Client: My target is a cupin domain-containing protein from Streptomycetaceae: MHAFSWKHDELVHEPAYNTHARRIFPFPGVEEPFWGGAWVAVDPGETITPHAHDEKEIFFIVTGQGRWRLGDEVREVGYGDTLYMTPFVEHDLTNTGTERLVFVSIWWGGAEAVAKERAQWAERLGVAPEQPEQPEQPEQAEPTEAAAAEGTR

My starting minibinder is: SKAEELEEALERILEKGKLKKFYKAFKKKFPDSSDEAVISARAILETYEETPNADEKAVVRSLNNILRKSPNIEKIVDFVEKQ

In silico complex, binder last:
Amino acid sequence: MHAFSWKHDELVHEPAYNTHARRIFPFPGVEEPFWGGAWVAVDPGETITPHAHDEKEIFFIVTGQGRWRLGDEVREVGYGDTLYMTPFVEHDLTNTGTERLVFVSIWWGGAEAVAKERAQWAERLGVAPEQPEQPEQPEQAEPTEAAAAEGTR
Amino acid sequence: SKAEELEEALERILEKGKLKKFYKAFKKKFPDSSDEAVISARAILETYEETPNADEKAVVRSLNNILRKSPNIEKIVDFVEKQ
């Protein structure tokens, strides 16, 4: 049984995004999906660092209230709202309340993840993927904090 | 390095406002590739084309992060520099 709680478990400070967060994956012995997610908290009065990326992304607001910007559009948001981040459109979220603004982020459909998923499914279905110009030692796209910091997710 | 040359070349395309023309040229030059980085770059450019208000700086950053890993980076840099 694998579980954690944003209320009881420590969220890690991520200064690049001006948040505290914990990624959903990995769980020991669980194959990671081709999507990502995190529990994210924004302290009162703070704004997540404005950014844009190739992944589709959804925020599910769990508690608190804020001001969401997507490109030139601005909207007040709060508990129970679902926010869709258009790929390559800059976004941020400001905590306009007095308590932590907490949301779950789910992202998917980035080009690198899609390419890897296609290759994995081709192998599983017995269809040989197109032959790469290099042998089966592809560069691992690293979904590490460093790669995430550069690619934003 | 070739990654630095790539970055500089893509930045010039961005500064000249030619990223949409670059997409069409890139798709034509690399229409059917087994290079995973090229496949991913084509996907990035398709998302860019579908997004009228895309942040082109973010698009170029994504292209750099992907294409610098290509085993064909010399060929890619030569192509990008001619655009």

Where do they meet?

Consultant: Binder helix 3, helix 4 and the loop between them cover target loop residues Ala52, Pro87 and Phe88, and a target helix bearing Ala111 and Glu112. Binder Asp55 makes a backbone hydrogen bond with that Phe88, and binder Lys69 a salt bridge with Glu112. All structures and outcomes here come from computation, not experiment.

Client: What is your verdict on lysine in place of binder Glu81: help, hindrance or neither?

Consultant: Neither, the predictions say. This helix 5 position has no steady target contact with either charge, although binder Ala43 loses its contact with target Ala111. We keep the starting design.

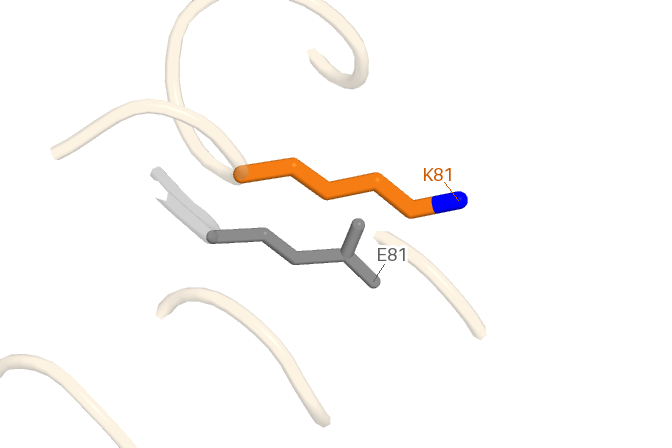
Lysine in place of Glu81, with no target residue close enough to draw; close-ups show old side chains gray, new ones orange and target residues blue. Here and below, any dashes link polar atoms that lie close in one sampled model; the text goes by what most predictions agree on, which may be fewer bonds.

Client: Is binding preserved, improved or reduced with isoleucine in place of Val59 and asparagine in place of Arg68?

Consultant: Predicted to be reduced. In helix 4, Val59 rests against target Phe88, while Arg68 has no steady partner. The variant has no reliable pose, so its contacts cannot be read, nor either mutation singled out.

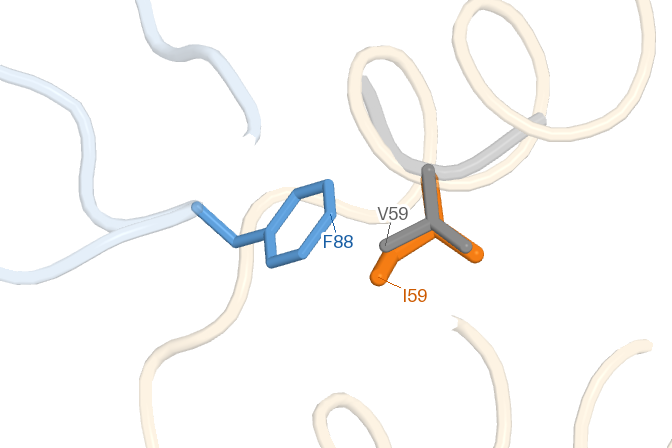
Isoleucine in place of Val59, with target Phe88.

Client: Does binding survive alanine in place of Ile44?

Consultant: Yes, and the predicted improvement is large. In helix 3, isoleucine packs against target Phe88 and Ala111, whereas alanine only grazes them. The binder shifts: its Ile39, Ala43 and Ala58 gain contacts with target Ala115, Val114 and Phe88 respectively, while its Ile66 leaves Glu112. Removing bulk probably lets the helices settle better. This becomes the best design so far.

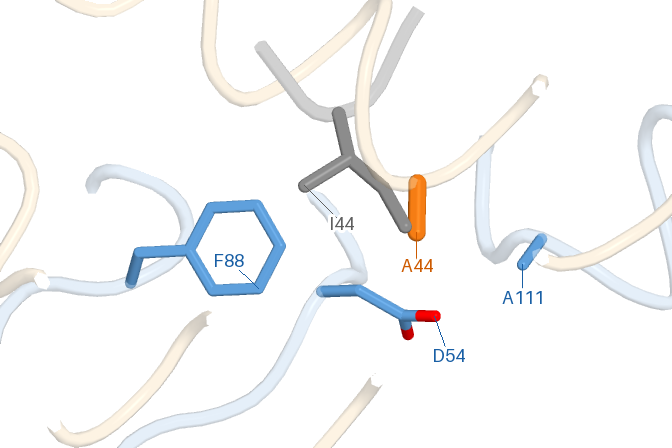
Alanine in place of Ile44, with target Asp54, Phe88 and Ala111.

Client: Would histidine in place of Ser62 help or hinder?

Consultant: Hinder, by prediction. Serine in helix 4 lies against target Phe88. Histidine keeps that contact and hydrogen-bonds to target Asp54, but the pose shifts and binder Ala58 loses Phe88. The ring may be too bulky here.

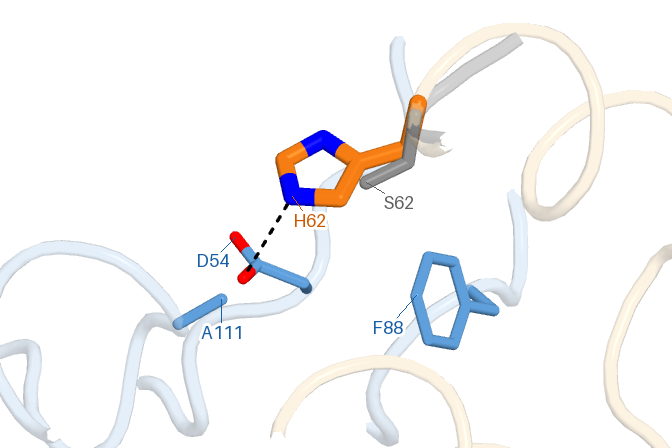
Histidine in place of Ser62, with target Asp54, Phe88 and Ala111, the old binder overlaid on the new pose.

Client: How does binding fare with lysine in place of Ser34 and isoleucine in place of Ala43?

Consultant: It is predicted to improve. Loop residue Ser34 only brushes target Pro135 and Glu136, and lysine finds no steady partner. Ile43, in helix 3, meets target Ala111 and Val114 as alanine does, plausibly covering that nonpolar patch more fully, though this pair cannot separate the credit.

As the pose shifts, binder Ile66 regains target Glu112, binder Ala58 trades Phe88 for Ala52, and binder Ile39 loosens from Ala115. Binder Asp55 also nears the like-charged target Glu90. Both mutations join Ala44 in the best design so far.

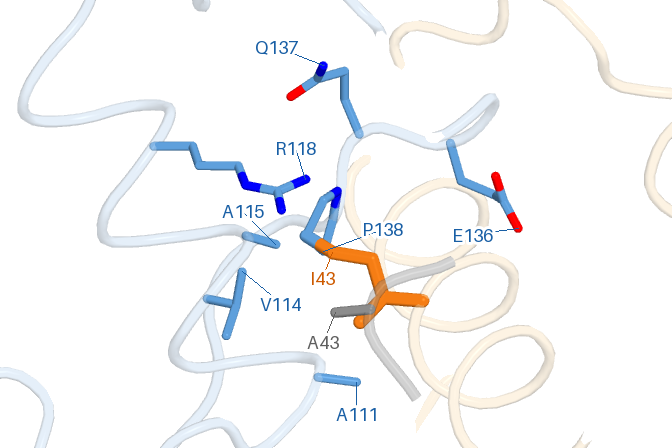
Isoleucine in place of Ala43, with target residues including Ala111, Val114, Ala115 and Arg118.

Client: Does binding withstand lysine in place of Ser40 and glycine in place of Asn53?

Consultant: Yes, it is modelled as about unchanged. Ser40, in helix 3, touches target Ala111 and Glu112; lysine adds Ala115 and a salt bridge to Glu112. Loop position 53 skims target Val89 either way. The pose is different, the extra contacts bring no net gain, and neither mutation is kept.

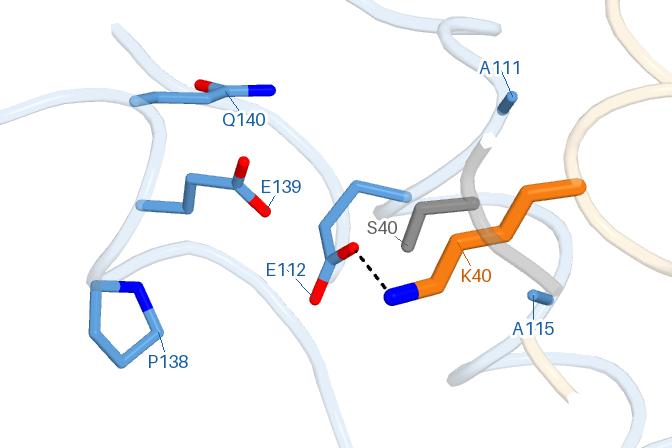
Lysine in place of Ser40, with target residues including Ala111, Glu112 and Ala115.

Client: Your verdict on glycine in place of Tyr23 and leucine in place of Ile43?

Consultant: A predicted hindrance. Position 23 has no steady target contact either way, while leucine keeps target Ala111 and Val114 and adds Ala115 in a shifted pose. Glycine might destabilize helix 2, or leucine's shape might fit less well; the two are confounded.

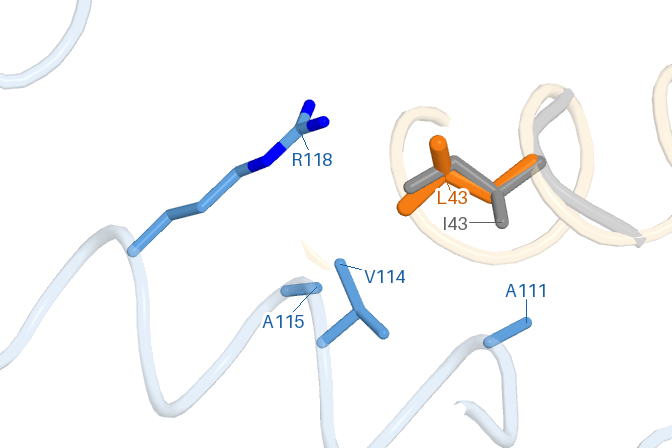
Leucine in place of Ile43, with target Ala111, Val114, Ala115 and Arg118, the old binder overlaid on the new pose.

Client: Is binding improved, reduced or preserved with valine in place of Ile39?

Consultant: Preserved, in the model. Isoleucine in helix 3 scarcely reaches target Ala115; after a shift, valine sits against it. That contact seems to matter little, and Ile39 stays.

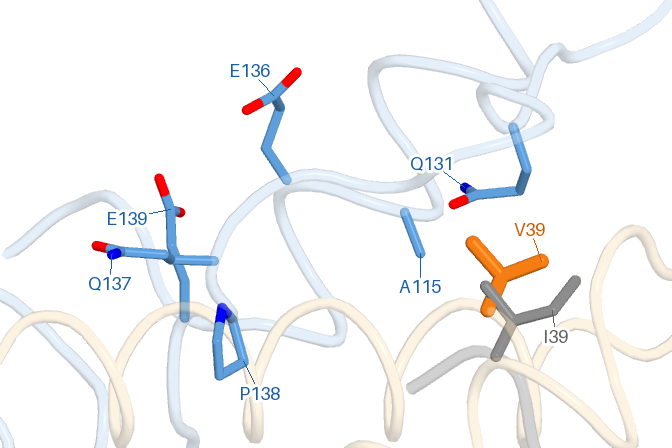
Valine in place of Ile39, with target Ala115 and neighbors including Glu136 and Pro138.

Client: Now that the binder carries Lys34 and Ile43, does binding survive histidine in place of Ser62?

Consultant: No, the predicted weakening is large. Histidine again adds a hydrogen bond to target Asp54 while touching Phe88, and this time the shift takes binder Ala58 off target Ala52. In both backgrounds, crowding seems to outweigh the new bond.

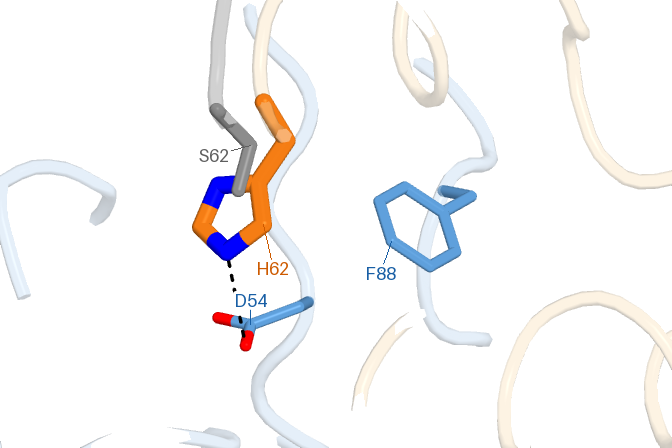
Histidine in place of Ser62, with target Asp54 and Phe88.

Client: Do glutamate in place of Ile39 and valine in place of Thr47 help or hinder?

Consultant: Neither, computationally. In a shifted pose, position 39 swaps its faint contact with target Ala115 for a salt bridge to Arg118. Further along helix 3, valine covers target Pro87 and Phe88 just as the similarly shaped threonine does. Both seem tolerated, but neither is carried forward.

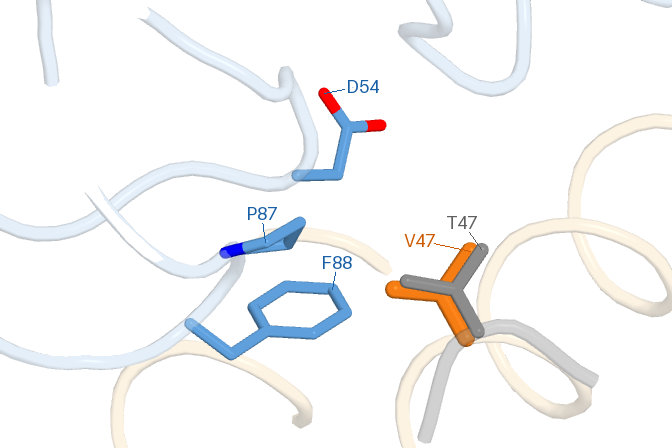
Valine in place of Thr47, with target Asp54, Pro87 and Phe88.

Client: What happens to binding with valine in place of Ile39 and alanine in place of Ile43?

Consultant: It is predicted to fall. Val39 again meets target Ala115, and Ala43 still touches Ala111 and Val114, but in a different pose. Since Val39 alone is neutral, this points to position 43, where isoleucine's larger nonpolar surface probably matters.

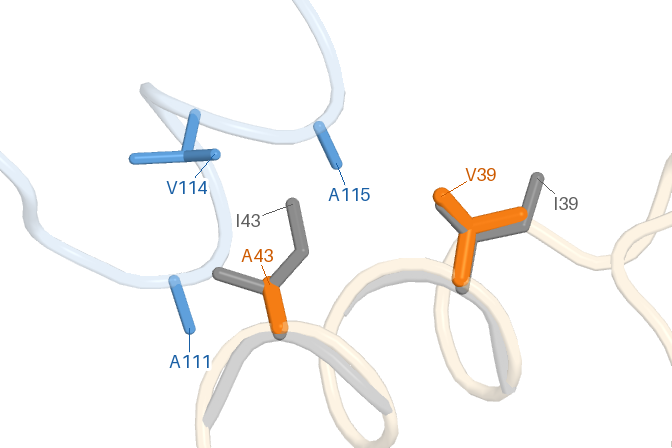
Alanine in place of Ile43 and valine in place of Ile39, with target Ala111, Val114 and Ala115, the old binder overlaid on the new pose.

Client: Does binding stay intact with leucine in place of Ile73?

Consultant: Yes, intact by prediction. The pose shifts, but neither side chain at this helix 5 position steadily contacts the target. The best design so far stands.

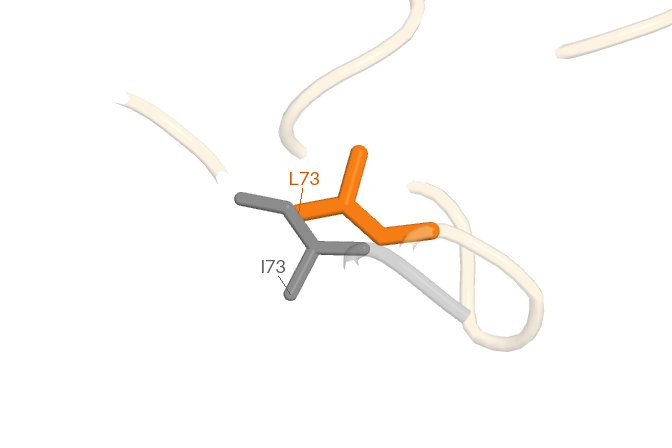
Leucine in place of Ile73, with no target residue close enough to draw.

Client: How do you judge arginine in place of Ala58?

Consultant: A hindrance, the model says. Arginine keeps alanine's contact with target Ala52, adds Phe88 and forms a salt bridge with Glu90, while binder Asp55 moves away from that like charge. This sounds favorable, so the contacts don't explain the loss. Perhaps the long side chain displaces helix 4, since the pose shifts.

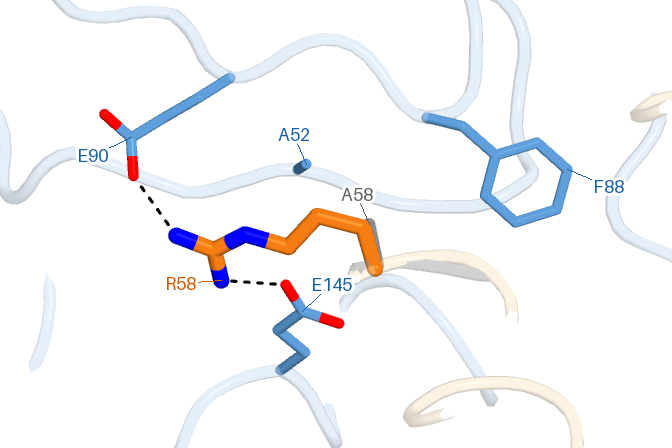
Arginine in place of Ala58, with target Ala52, Phe88, Glu90 and Glu145, the old binder overlaid on the new pose.

Client: Is binding preserved, improved or reduced with valine in place of Ile43 and tyrosine in place of Glu46?

Consultant: Greatly reduced, in prediction. Valine still meets target Ala111 and Val114, and position 46, also in helix 3, has no steady partner before or after. The binder shifts and its Ala58 loses target Ala52. A smaller residue 43 may fill the patch poorly, but tyrosine could share the blame.

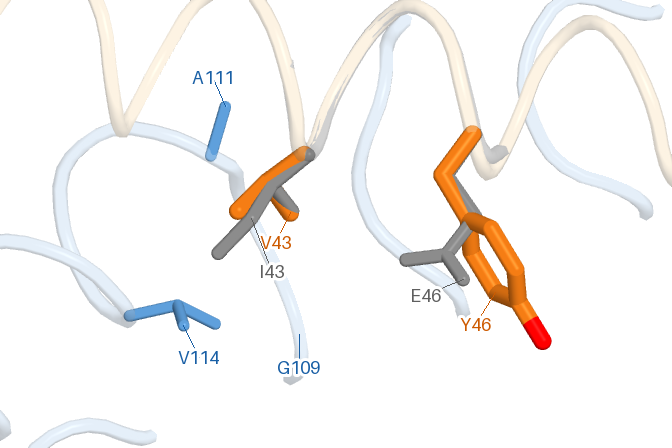
Valine in place of Ile43 and tyrosine in place of Glu46, with target Gly109, Ala111 and Val114, the old binder overlaid on the new pose.

Client: Does binding survive leucine in place of binder Ala54?

Consultant: No, it is expected to weaken. This loop alanine only grazes target Phe88, whereas leucine presses against it. In the shifted pose, binder Tyr48 loses Phe88, and binder Ala58 moves from target Ala52 to Phe88. Leucine seems to disturb the existing packing around that ring.

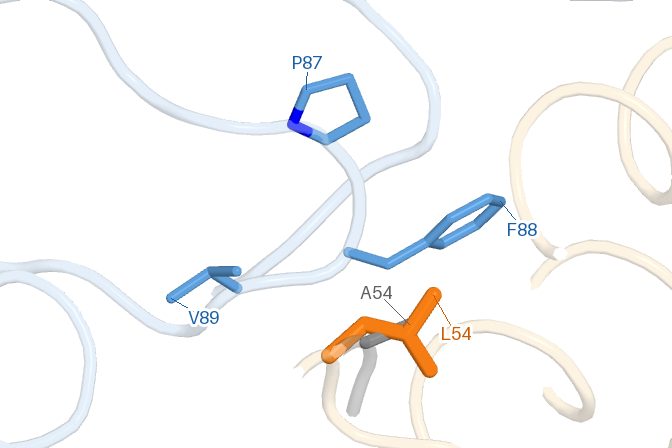
Leucine in place of Ala54, with target Pro87, Phe88 and Val89, the old binder overlaid on the new pose.

Client: What is your verdict on tyrosine in place of Glu36 and glutamine in place of Glu46?

Consultant: A computed hindrance. Neither helix 3 glutamate has a steady target contact, nor does Gln46. As the pose shifts, Tyr36 hydrogen-bonds to the backbone of target Glu112 and lies against Ala115 and Lys116. Those gains don't explain the decline, and either mutation could be responsible.

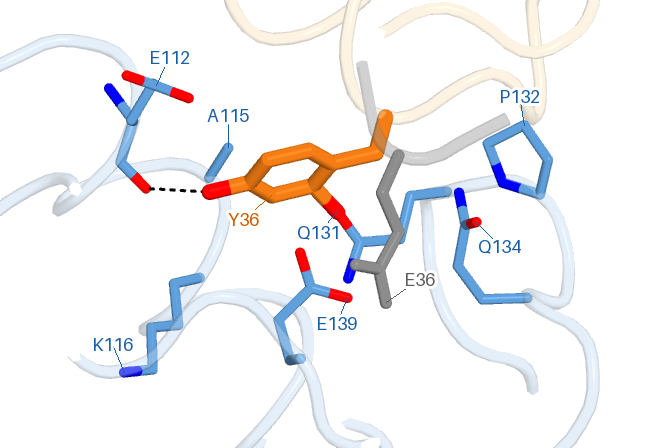
Tyrosine in place of Glu36, with target residues including Glu112, Ala115 and Lys116.

Client: How does binding respond to valine in place of Ile39 together with isoleucine in place of Val59?

Consultant: Predicted binding is reduced. Val39 gains target Ala115, and Ile59 retains valine's contact with Phe88, but the shift moves binder Ala58 from target Ala52 to Phe88. With Val39 neutral by itself, suspicion falls on Ile59.

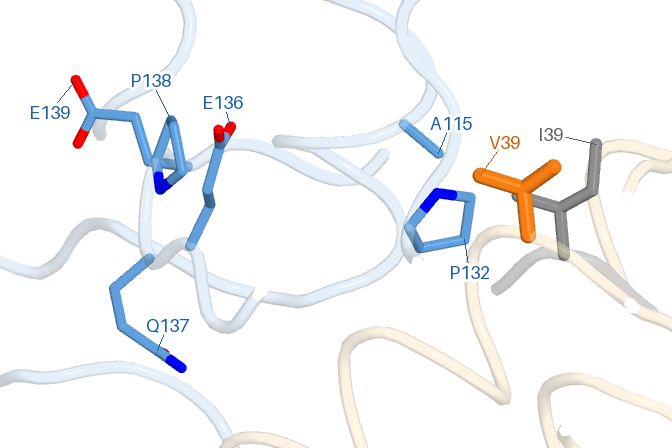
Valine in place of Ile39, with target Ala115 and neighbors including Glu136 and Pro138.

Client: Does binding hold up with isoleucine in place of Val59 alone?

Consultant: No, it weakens in the model. Both side chains touch target Phe88, but the pose shifts. All variants carrying Ile59 fare worse, suggesting too little room for even one more carbon.

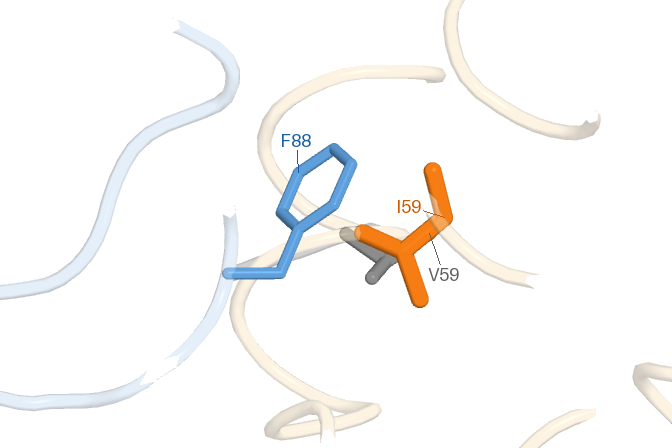
Isoleucine in place of Val59, with target Phe88.

Client: Which design is best overall?

Consultant: The one with lysine in place of Ser34, isoleucine in place of Ala43 and alanine in place of Ile44. It has a confidently modelled interface and is predicted to bind far better than the start.

Its sequence is: SKAEELEEALERILEKGKLKKFYKAFKKKFPDSKDEAVISARIALETYEETPNADEKAVVRSLNNILRKSPNIEKIVDFVEKQ

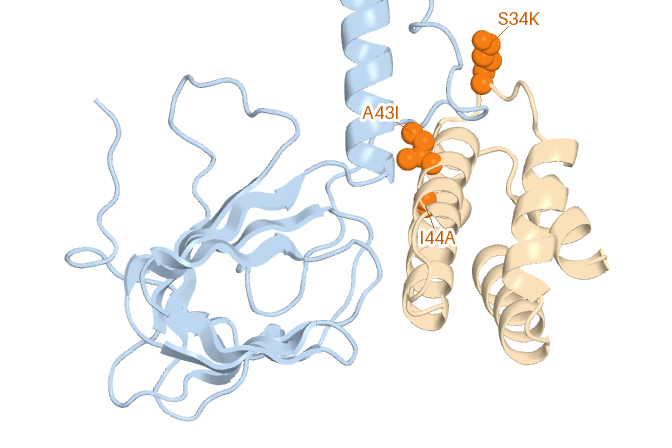
The final complex, target pale blue and binder pale orange, with side chains that differ from the start as orange spheres.

Client: So what does this target want from a binder?

Consultant: The predictions favor a close fit around target Phe88, supplied by binder Thr47, Tyr48, Val59 and Ser62 and the backbone hydrogen bond from Asp55, with binder Ala58 against target Ala52. On the target helix, they favor isoleucine at binder position 43, covering Ala111 and Val114. Binder Ser40, Ile66 and Lys69 meet target Glu112, the lysine through a salt bridge, though the last two go untested. Binder position 39 appears tolerant.

They also favor small side chains at binder positions 44, 54, 58 and 62, and valine over isoleucine at 59. Avoid adding bulk around target Phe88, even for a hydrogen bond or salt bridge: the largest predicted gain comes from making a side chain there smaller.